Side-chain changes in a minibinder designed against NmtR

The starting design is an 85-residue minibinder that lays its first helix across the HTH-type transcriptional regulator NmtR from Bacteroidetes bacterium ADurb.Bin408, with support from a loop and its second helix. All structures and binding outcomes here are computed, and none is measured.

Target sequence: MNKNFLDVKRLKEASSKLRVIAHPMRIAIIKLLLDNKKMNVTEIYTALGIEQASASHHLNLLKNKSILVSKRDGKNTIYSLKHNALSQIVECLSKCEEQ

Starting binder sequence: MSEKEKKLLEAIKEFVKALLEIVTAFMEFKGKKKLSESSKKAIKKMVKEAMKLVKEEAEKEAGDSEEFEKVLKEFEKKFDELFKQ

Co-folded model of the target and the binder:
């Protein structure tokens, strides 16, 4: 497989990741993690004012596409953003629009 | 235009469409109907740079670059229409 240029497979994978990000609740989760770096599920659903099941659903979608990562810390699962260019789109929009 | 170039062109169109969906979802999250000029400029720059890389790669494979310029123009038109003040 040629790895040295943008190919159809890589573009489709990027598009799939972008479409998972493209939801107001998942944008809100990404914004929270940009601001707070690390959060558990309770902190996330409390900050958003939503049910735990809803927050867990969105977190799983983002985790399955490698937009965020999780780490077990005792009884809690801690979420943070995976370092990548795709989450930087949300960061750029957040900074530009806070003016 | 080769079949490889046609598939690449379609894939970049899907990518650009997904970028527009993120902007729309972000505006819904913020409850806003207009983007700042800084945001518009940053998004257009990102798309232009991505298209430049794809266009250069297609030309190495003896492609015709005119179809990629049309995609860029269509994006800019659609973006301006979607987020005009």
């Amino acid at each position: 497989m040629n790895k040295n240029f943008l190919d159809v497979k890589r573009l489709k994978e990027a598009s799939s990741k972008l479409r998972v990000i493209a939801h107001p609740m998942r944008i809100a989760i990404i914004k929270l993690l940009l601001d707070n770096k690390k959060m558990n599920v309770t902190e996330i659903y409390t900050a958003l004012g939503i049910e735990q099941a809803s927050a867990s659903h969105h977190l799983n979608l983002l985790k399955n596409k490698s937009i965020l990562v999780s780490k077990r810390d005792g009884k809690n699962t801690i979420y943070s953003l995976k370092h990548n260019a795709l989450s930087q789109i949300v960061e750029c929009l957040s900074k530009c629009e806070e003016q | 235009m080769s079949e490889k170039e046609k598939k690449l062109l379609e894939a970049i169109k899907e990518f650009v469409k997904a970028l527009l969906e993120i902007v729309t979802a972000f505006m819904e999250f913020k409850g806003k109907k207009k983007l700042s000029e800084s945001s518009k400029k940053a998004i257009k720059k990102m798309v232009k740079e991505a298209m430049k890389l794809v266009k250069e790669e297609a030309e190495k494979e003896a492609g015709d670059s005119e179809e990629f310029e049309k995609v860029l123009k269509e994006f800019e038109k659609k973006f301006d229409e979607l987020f005009k003040q």

Along the first helix, binder Ala11, Phe15, Ala18 and Ile22 cover a nonpolar strip running from target Val8 through Leu11 and Leu18 to Ala22. Farther on, binder Phe26 and Phe29 meet the surface around target Ile27, while binder Lys32, Ser36 and Ser39 make polar contacts with target Glu97. Each mutant is built on, and compared with, the best binder so far, called the working design.

The verdict on p.Lys4Phe, p.Ala18Glu and p.Phe26Lys together is greatly reduced predicted binding. The mutant cannot be placed reliably on the target. Binder Lys4 had no stable contact, but Ala18 lay against target Leu18, and Phe26 against target Ile27 and Leu93. Burying charge at either site is probably costly, although the mutations cannot be judged separately.

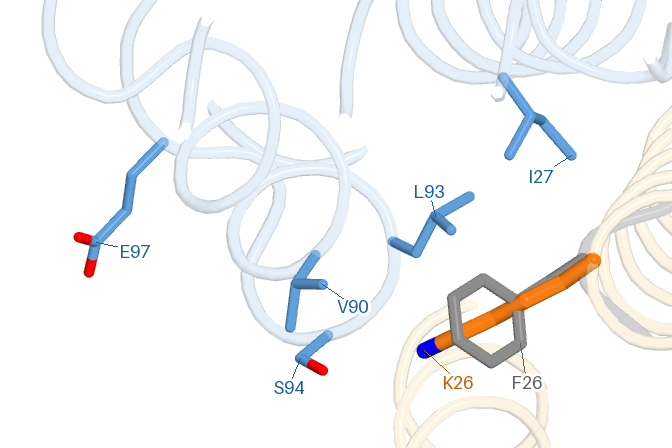
The p.Phe26Lys site near target Ile27, Leu93 and Glu97, with the old side chain gray, the new one orange and target residues blue. Throughout, dashed lines are the polar contacts of just the one model drawn; some don't hold up in repeat predictions, and the text doesn't count them.

If p.Glu14Gln, p.Glu21Leu and p.Phe26Leu are made, predicted binding goes down. Neutral Gln14 gives up the binder's salt bridge to target Lys12, while position 21 stays marginal. The smaller Leu26 retains target Ile27 and Leu93 but not Ser94 or Glu97, and the binder's loop also loses bonds to Glu97. Lost charge pairing and thinner packing may both contribute.

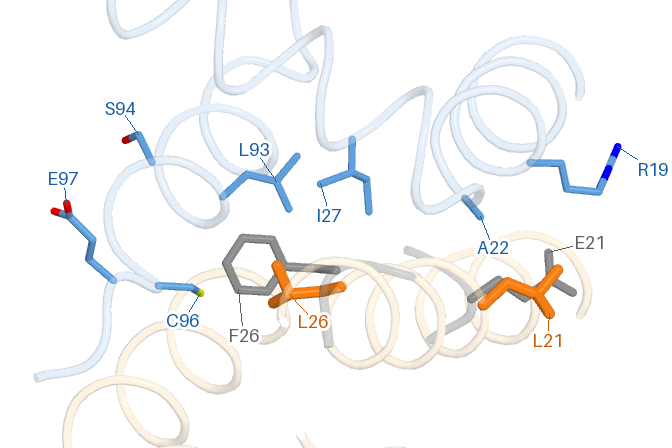
The p.Phe26Leu and p.Glu21Leu sites, with target Arg19, Ala22, Ile27 and Leu93.

The point about p.Ile12Val is that it leaves the predicted interaction essentially alone. Either side chain only grazes target Leu11, so removing a methyl group seems to cost little, even though a few contacts elsewhere lapse.

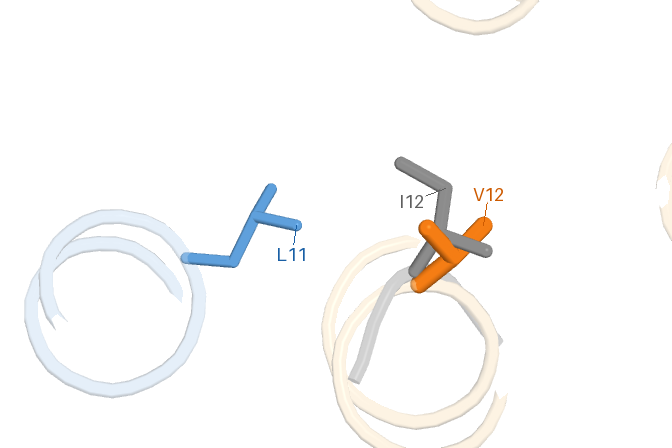
The p.Ile12Val site beside target Leu11.

With p.Lys4Val, p.Lys7Leu and p.Ile12Ala on the binder, predicted affinity falls below that of the working design. Previously peripheral, positions 4 and 7 now rest on target Asn4 and Val8, and Ala12 still brushes target Leu11. However, binder Leu8 leaves target Asp7, and binder Glu57 approaches that like charge. Repulsion may offset the added packing, or alanine may support the binder's own core less well.

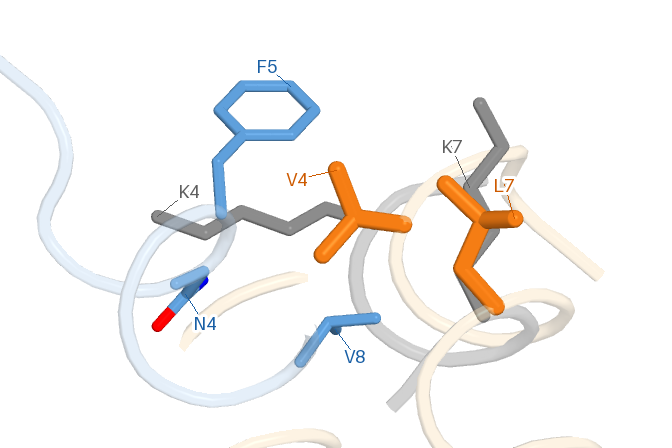
The p.Lys7Leu and p.Lys4Val sites, with target Asn4, Phe5 and Val8.

The combination of p.Phe15Leu, p.Leu35Lys and p.Glu57Ala is predicted to destabilize binding. Binder Leu15 keeps target Ala14 and Leu18 but no longer reaches Leu11. Binder positions 35 and 57 release target Glu97 and Phe5, respectively, and the binder shifts, losing hydrogen bonds to Glu97. With packing lost at each site, no single mutation can be blamed.

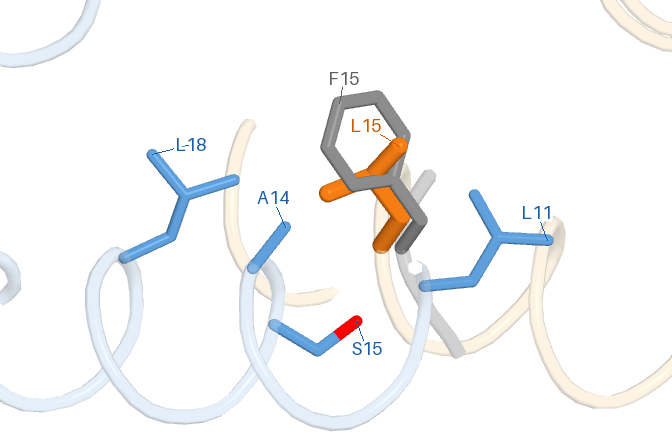
The p.Phe15Leu site, with target Leu11, Ala14, Ser15 and Leu18.

For p.Glu21Leu, p.Phe26Tyr and p.Lys34Arg, the verdict is about unchanged predicted binding. Binder Tyr26 preserves the phenylalanine's contacts with target Ile27, Leu93, Ser94 and Glu97, suggesting that the ring has room for a hydroxyl. Positions 21 and 34 remain on the fringe. Tolerance of Leu21 here points toward Gln14 or Leu26 as the source of the earlier decline.

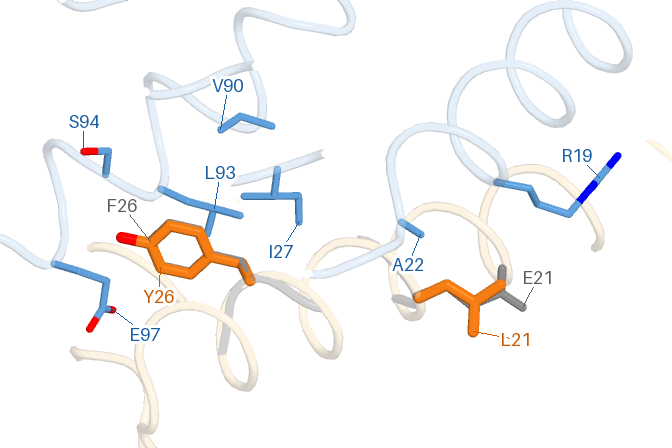
The p.Phe26Tyr and p.Glu21Leu sites, with target Arg19, Ile27, Leu93 and Glu97.

When p.Phe15Gln is made alone, predicted binding drops. Glutamine retains the backbone hydrogen bond to target Ser15 and the contact with Leu18, but loses Leu11 and Ala14. Since leucine also failed to reach target Leu11, this patch appears to favor a broad hydrophobic ring that spans it.

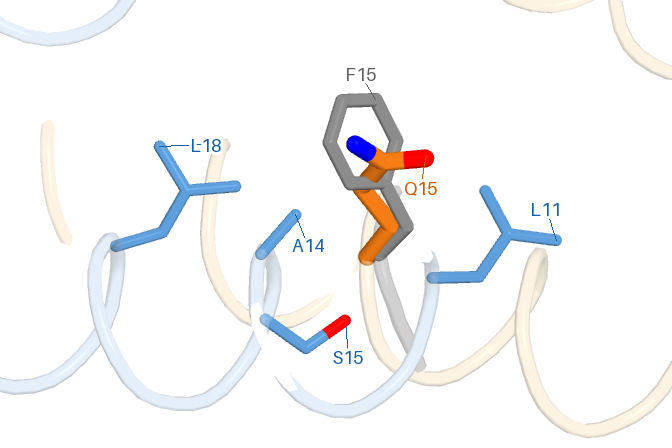
The p.Phe15Gln site, with target Leu11, Ala14, Ser15 and Leu18.

What matters about p.Val16Leu is that it strengthens the predicted interaction. Neither residue holds a contact with the target, so local contacts do not explain the gain. The binder does shift: its Ile22 reaches target Ile89 and its Lys30 hydrogen-bonds to the backbone of target Cys96, while its Phe26 leaves target Ser94 and Glu97 and its Lys17 nears target Arg19. Altered packing within the binder may be responsible. This mutant becomes the working design.

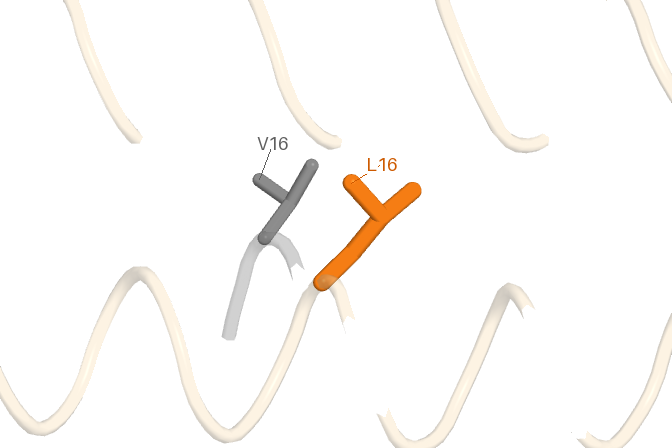
The p.Val16Leu site, with no target residue near enough to be drawn.

With p.Phe29Ile, p.Met46Leu and p.Leu53Phe, predicted affinity falls far below that of the working design. Binder Ile29 contacts target Pro24 and Ile27 but misses Ala28 and Lys31, which the ring covered. Binder Leu46 trades target Cys92 for Ile89, and Phe53 loses the leucine's hold on target Asn4 and Leu6. The shorter reach at position 29 is a plausible cause, though not an isolated one.

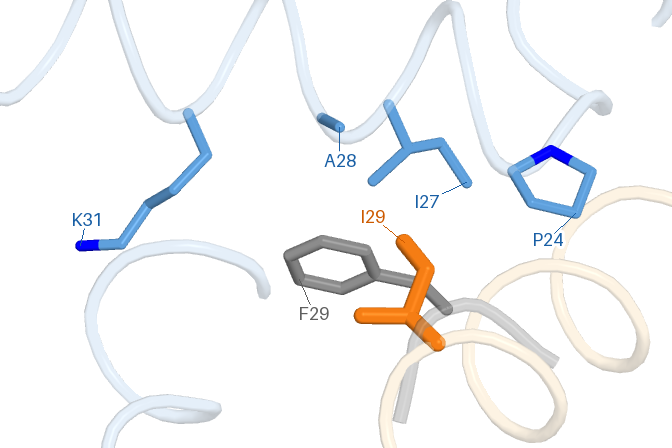
The p.Phe29Ile site, with target Pro24, Ile27, Ala28 and Lys31.

Together, p.Glu14Tyr, p.Ala25Pro and p.Ser38Asn are predicted to destabilize binding severely. No dependable bound arrangement emerges. Binder Glu14 and Ser38 had only glancing contacts, whereas Ala25 sat against target Ala22 and His23. Proline lacks the amide hydrogen needed within a helix, so distortion of the main binding helix is the likeliest explanation.

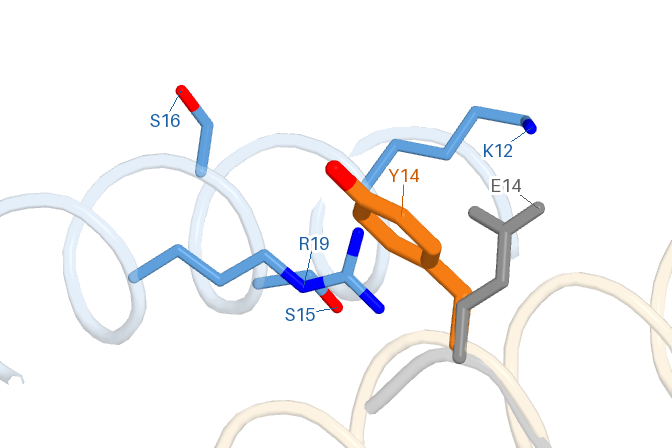
The p.Glu14Tyr site, laid onto the earlier design's pose, with target Lys12, Ser15 and Arg19.

The verdict on p.Glu21Ile, p.Ala25Val and p.Ser36Arg is reduced predicted binding. Binder Ile21 forfeits the salt bridge that Glu21 makes with target Arg19 in the shifted pose, while Arg36 picks up target Gln99. Binder Val25 adds target Pro24 and Ile27 to alanine's contacts, but binder Phe29 loses Ile27. Valine may crowd its neighbor, and the missing charge pair may also matter.

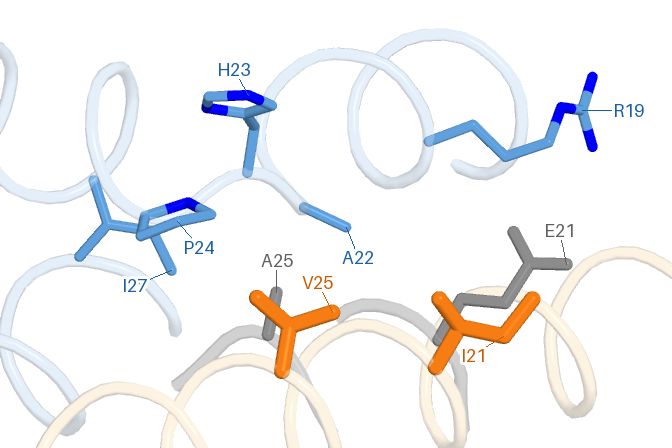
The p.Ala25Val and p.Glu21Ile sites, with target Arg19, Ala22, His23, Pro24 and Ile27.

If p.Met46His is introduced, predicted binding stays about where it was. Histidine keeps target Cys92 and lets go of Gln88. Other contacts come and go, with binder Ile43 gaining target Leu93, so this part of the second helix seems able to accommodate a polar ring.

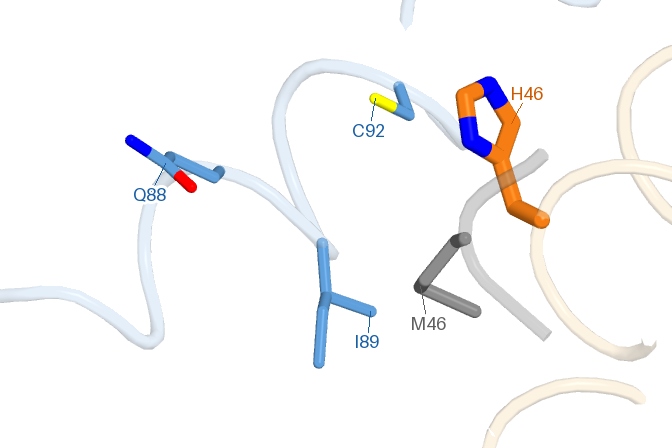
The p.Met46His site, with target Gln88, Ile89 and Cys92.

The effect of p.Lys17Gln, p.Phe26His and p.Ser38Ala is to weaken the predicted interaction. Binder Gln17 removes a like charge near target Arg19, and Ala38 gives up only faint contacts. Binder His26 stays on target Leu93 and hydrogen-bonds to its backbone, but loses target Ile27 and Cys92. The new bond probably cannot repay the lost hydrophobic packing, although the companion mutations may contribute.

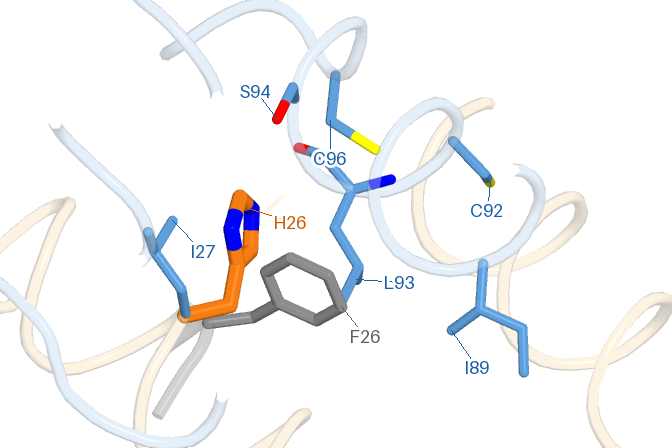
The p.Phe26His site, with target Ile27, Cys92 and Leu93.

With p.Phe29Trp, p.Lys30Arg and p.Ser39Gln on the binder, predicted affinity rises above that of the working design. Binder Trp29 keeps target Ile27, Ala28 and Lys31 and adds Pro24 and Leu93, bridging two helices. Binder Arg30 exchanges the backbone bond to target Cys96 for a salt bridge with target Glu98, while Gln39 rests on Cys96 as serine did. Binder Glu14 also pairs with target Arg19. Wider ring coverage and better charge pairing could both help, and all three mutations are carried forward.

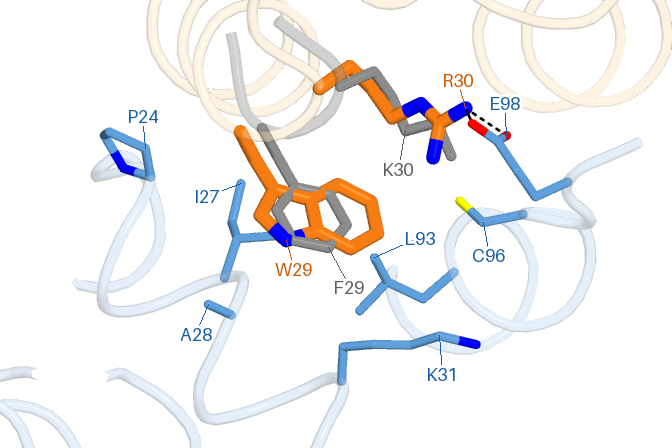
The p.Phe29Trp and p.Lys30Arg sites, with target Pro24, Ile27, Lys31, Leu93 and Glu98.

The mutation p.Ile22Val is predicted to be roughly neutral for binding. Valine keeps target Ala22 and exchanges target Ile21 and Ile89 for Leu18. Either branched hydrophobic side chain apparently finds enough nonpolar surface here.

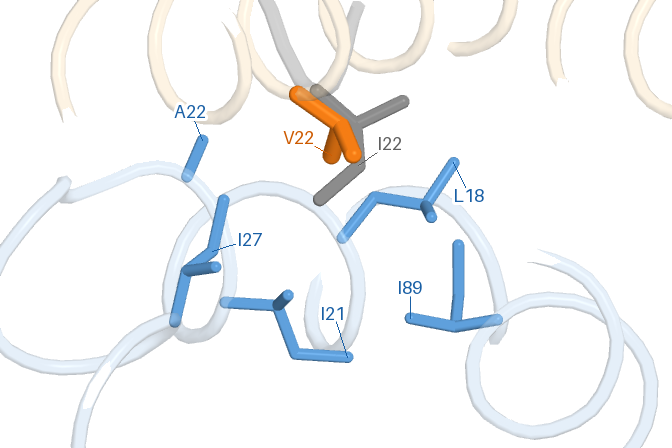
The p.Ile22Val site, with target Leu18, Ile21, Ala22 and Ile89.

The verdict on p.Ala11Val is little change in predicted binding. Valine retains target Val8 and Leu11 and adds Lys12. There seems to be room for the extra bulk but no evident reward, and the working design keeps alanine.

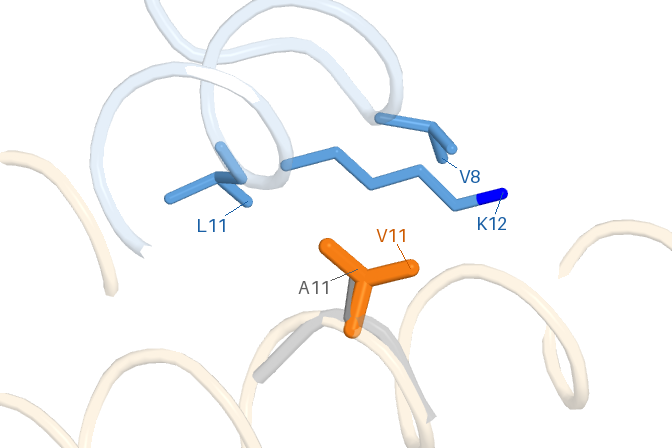
The p.Ala11Val site, with target Val8, Leu11 and Lys12.

If p.Gln39Tyr is made, predicted binding goes down. Tyrosine moves from target Cys96 to Leu93 and Glu97, while binder Trp29 loses Leu93 and binder Ala42 slips from target Cys92 to Cys96. The rigid ring may compete with tryptophan for the same surface, which the slimmer glutamine leaves free.

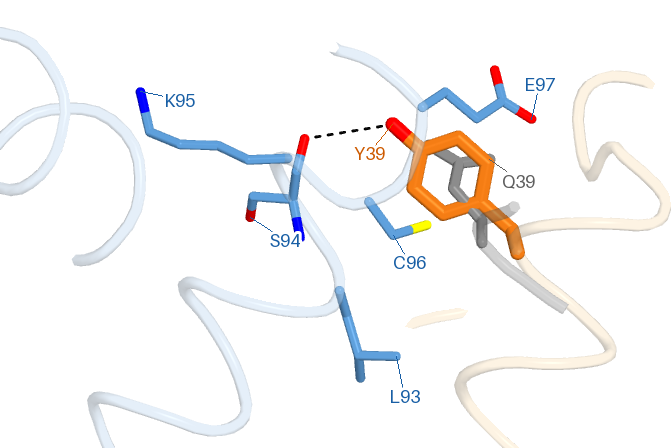
The p.Gln39Tyr site, with target Leu93, Cys96 and Glu97.

The best design overall carries p.Val16Leu, p.Phe29Trp, p.Lys30Arg and p.Ser39Gln. Its interface is modelled with confidence, and it is predicted to bind far better than the starting design.

Final binder sequence: MSEKEKKLLEAIKEFLKALLEIVTAFMEWRGKKKLSESQKKAIKKMVKEAMKLVKEEAEKEAGDSEEFEKVLKEFEKKFDELFKQ

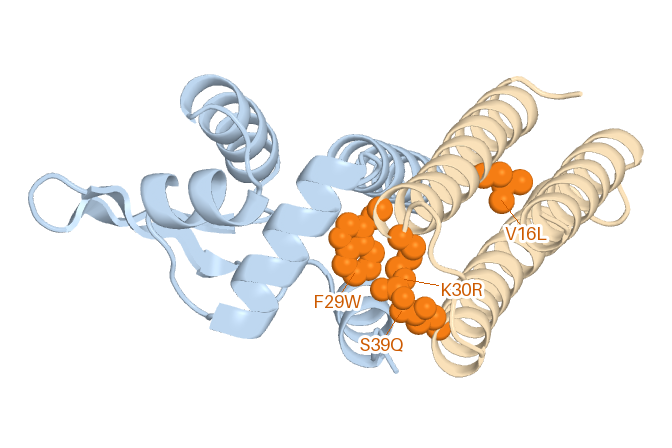
The whole final complex, with the target pale blue, the binder pale orange and side chains that differ from the start as orange spheres.

For this target, the predictions favor a continuous hydrophobic helical face with large rings at binder positions 15, 26 and 29. The clearest evidence is for Phe15, spanning target Leu11, Ala14 and Leu18. Mutants with several changes suggest phenylalanine or tyrosine at 26, against target Ile27 and Leu93, and tryptophan at 29, reaching from target Pro24 to Leu93. Between the rings, the favored binder keeps alanine at 18 and 25 and accepts alanine or valine at 11 and isoleucine or valine at 22. Leucine is preferred at 16, apparently indirectly.

Around this face, the favored design pairs binder Glu14 with target Arg19, binder Arg30 and Lys33 with target Glu98, and binder Lys45 with target Glu91, while binder Gln39 rests on target Cys96. The predictions argue against charge within the nonpolar face, proline in the binding helix, smaller or much more polar replacements for the rings, and a bulky ring at binder position 39.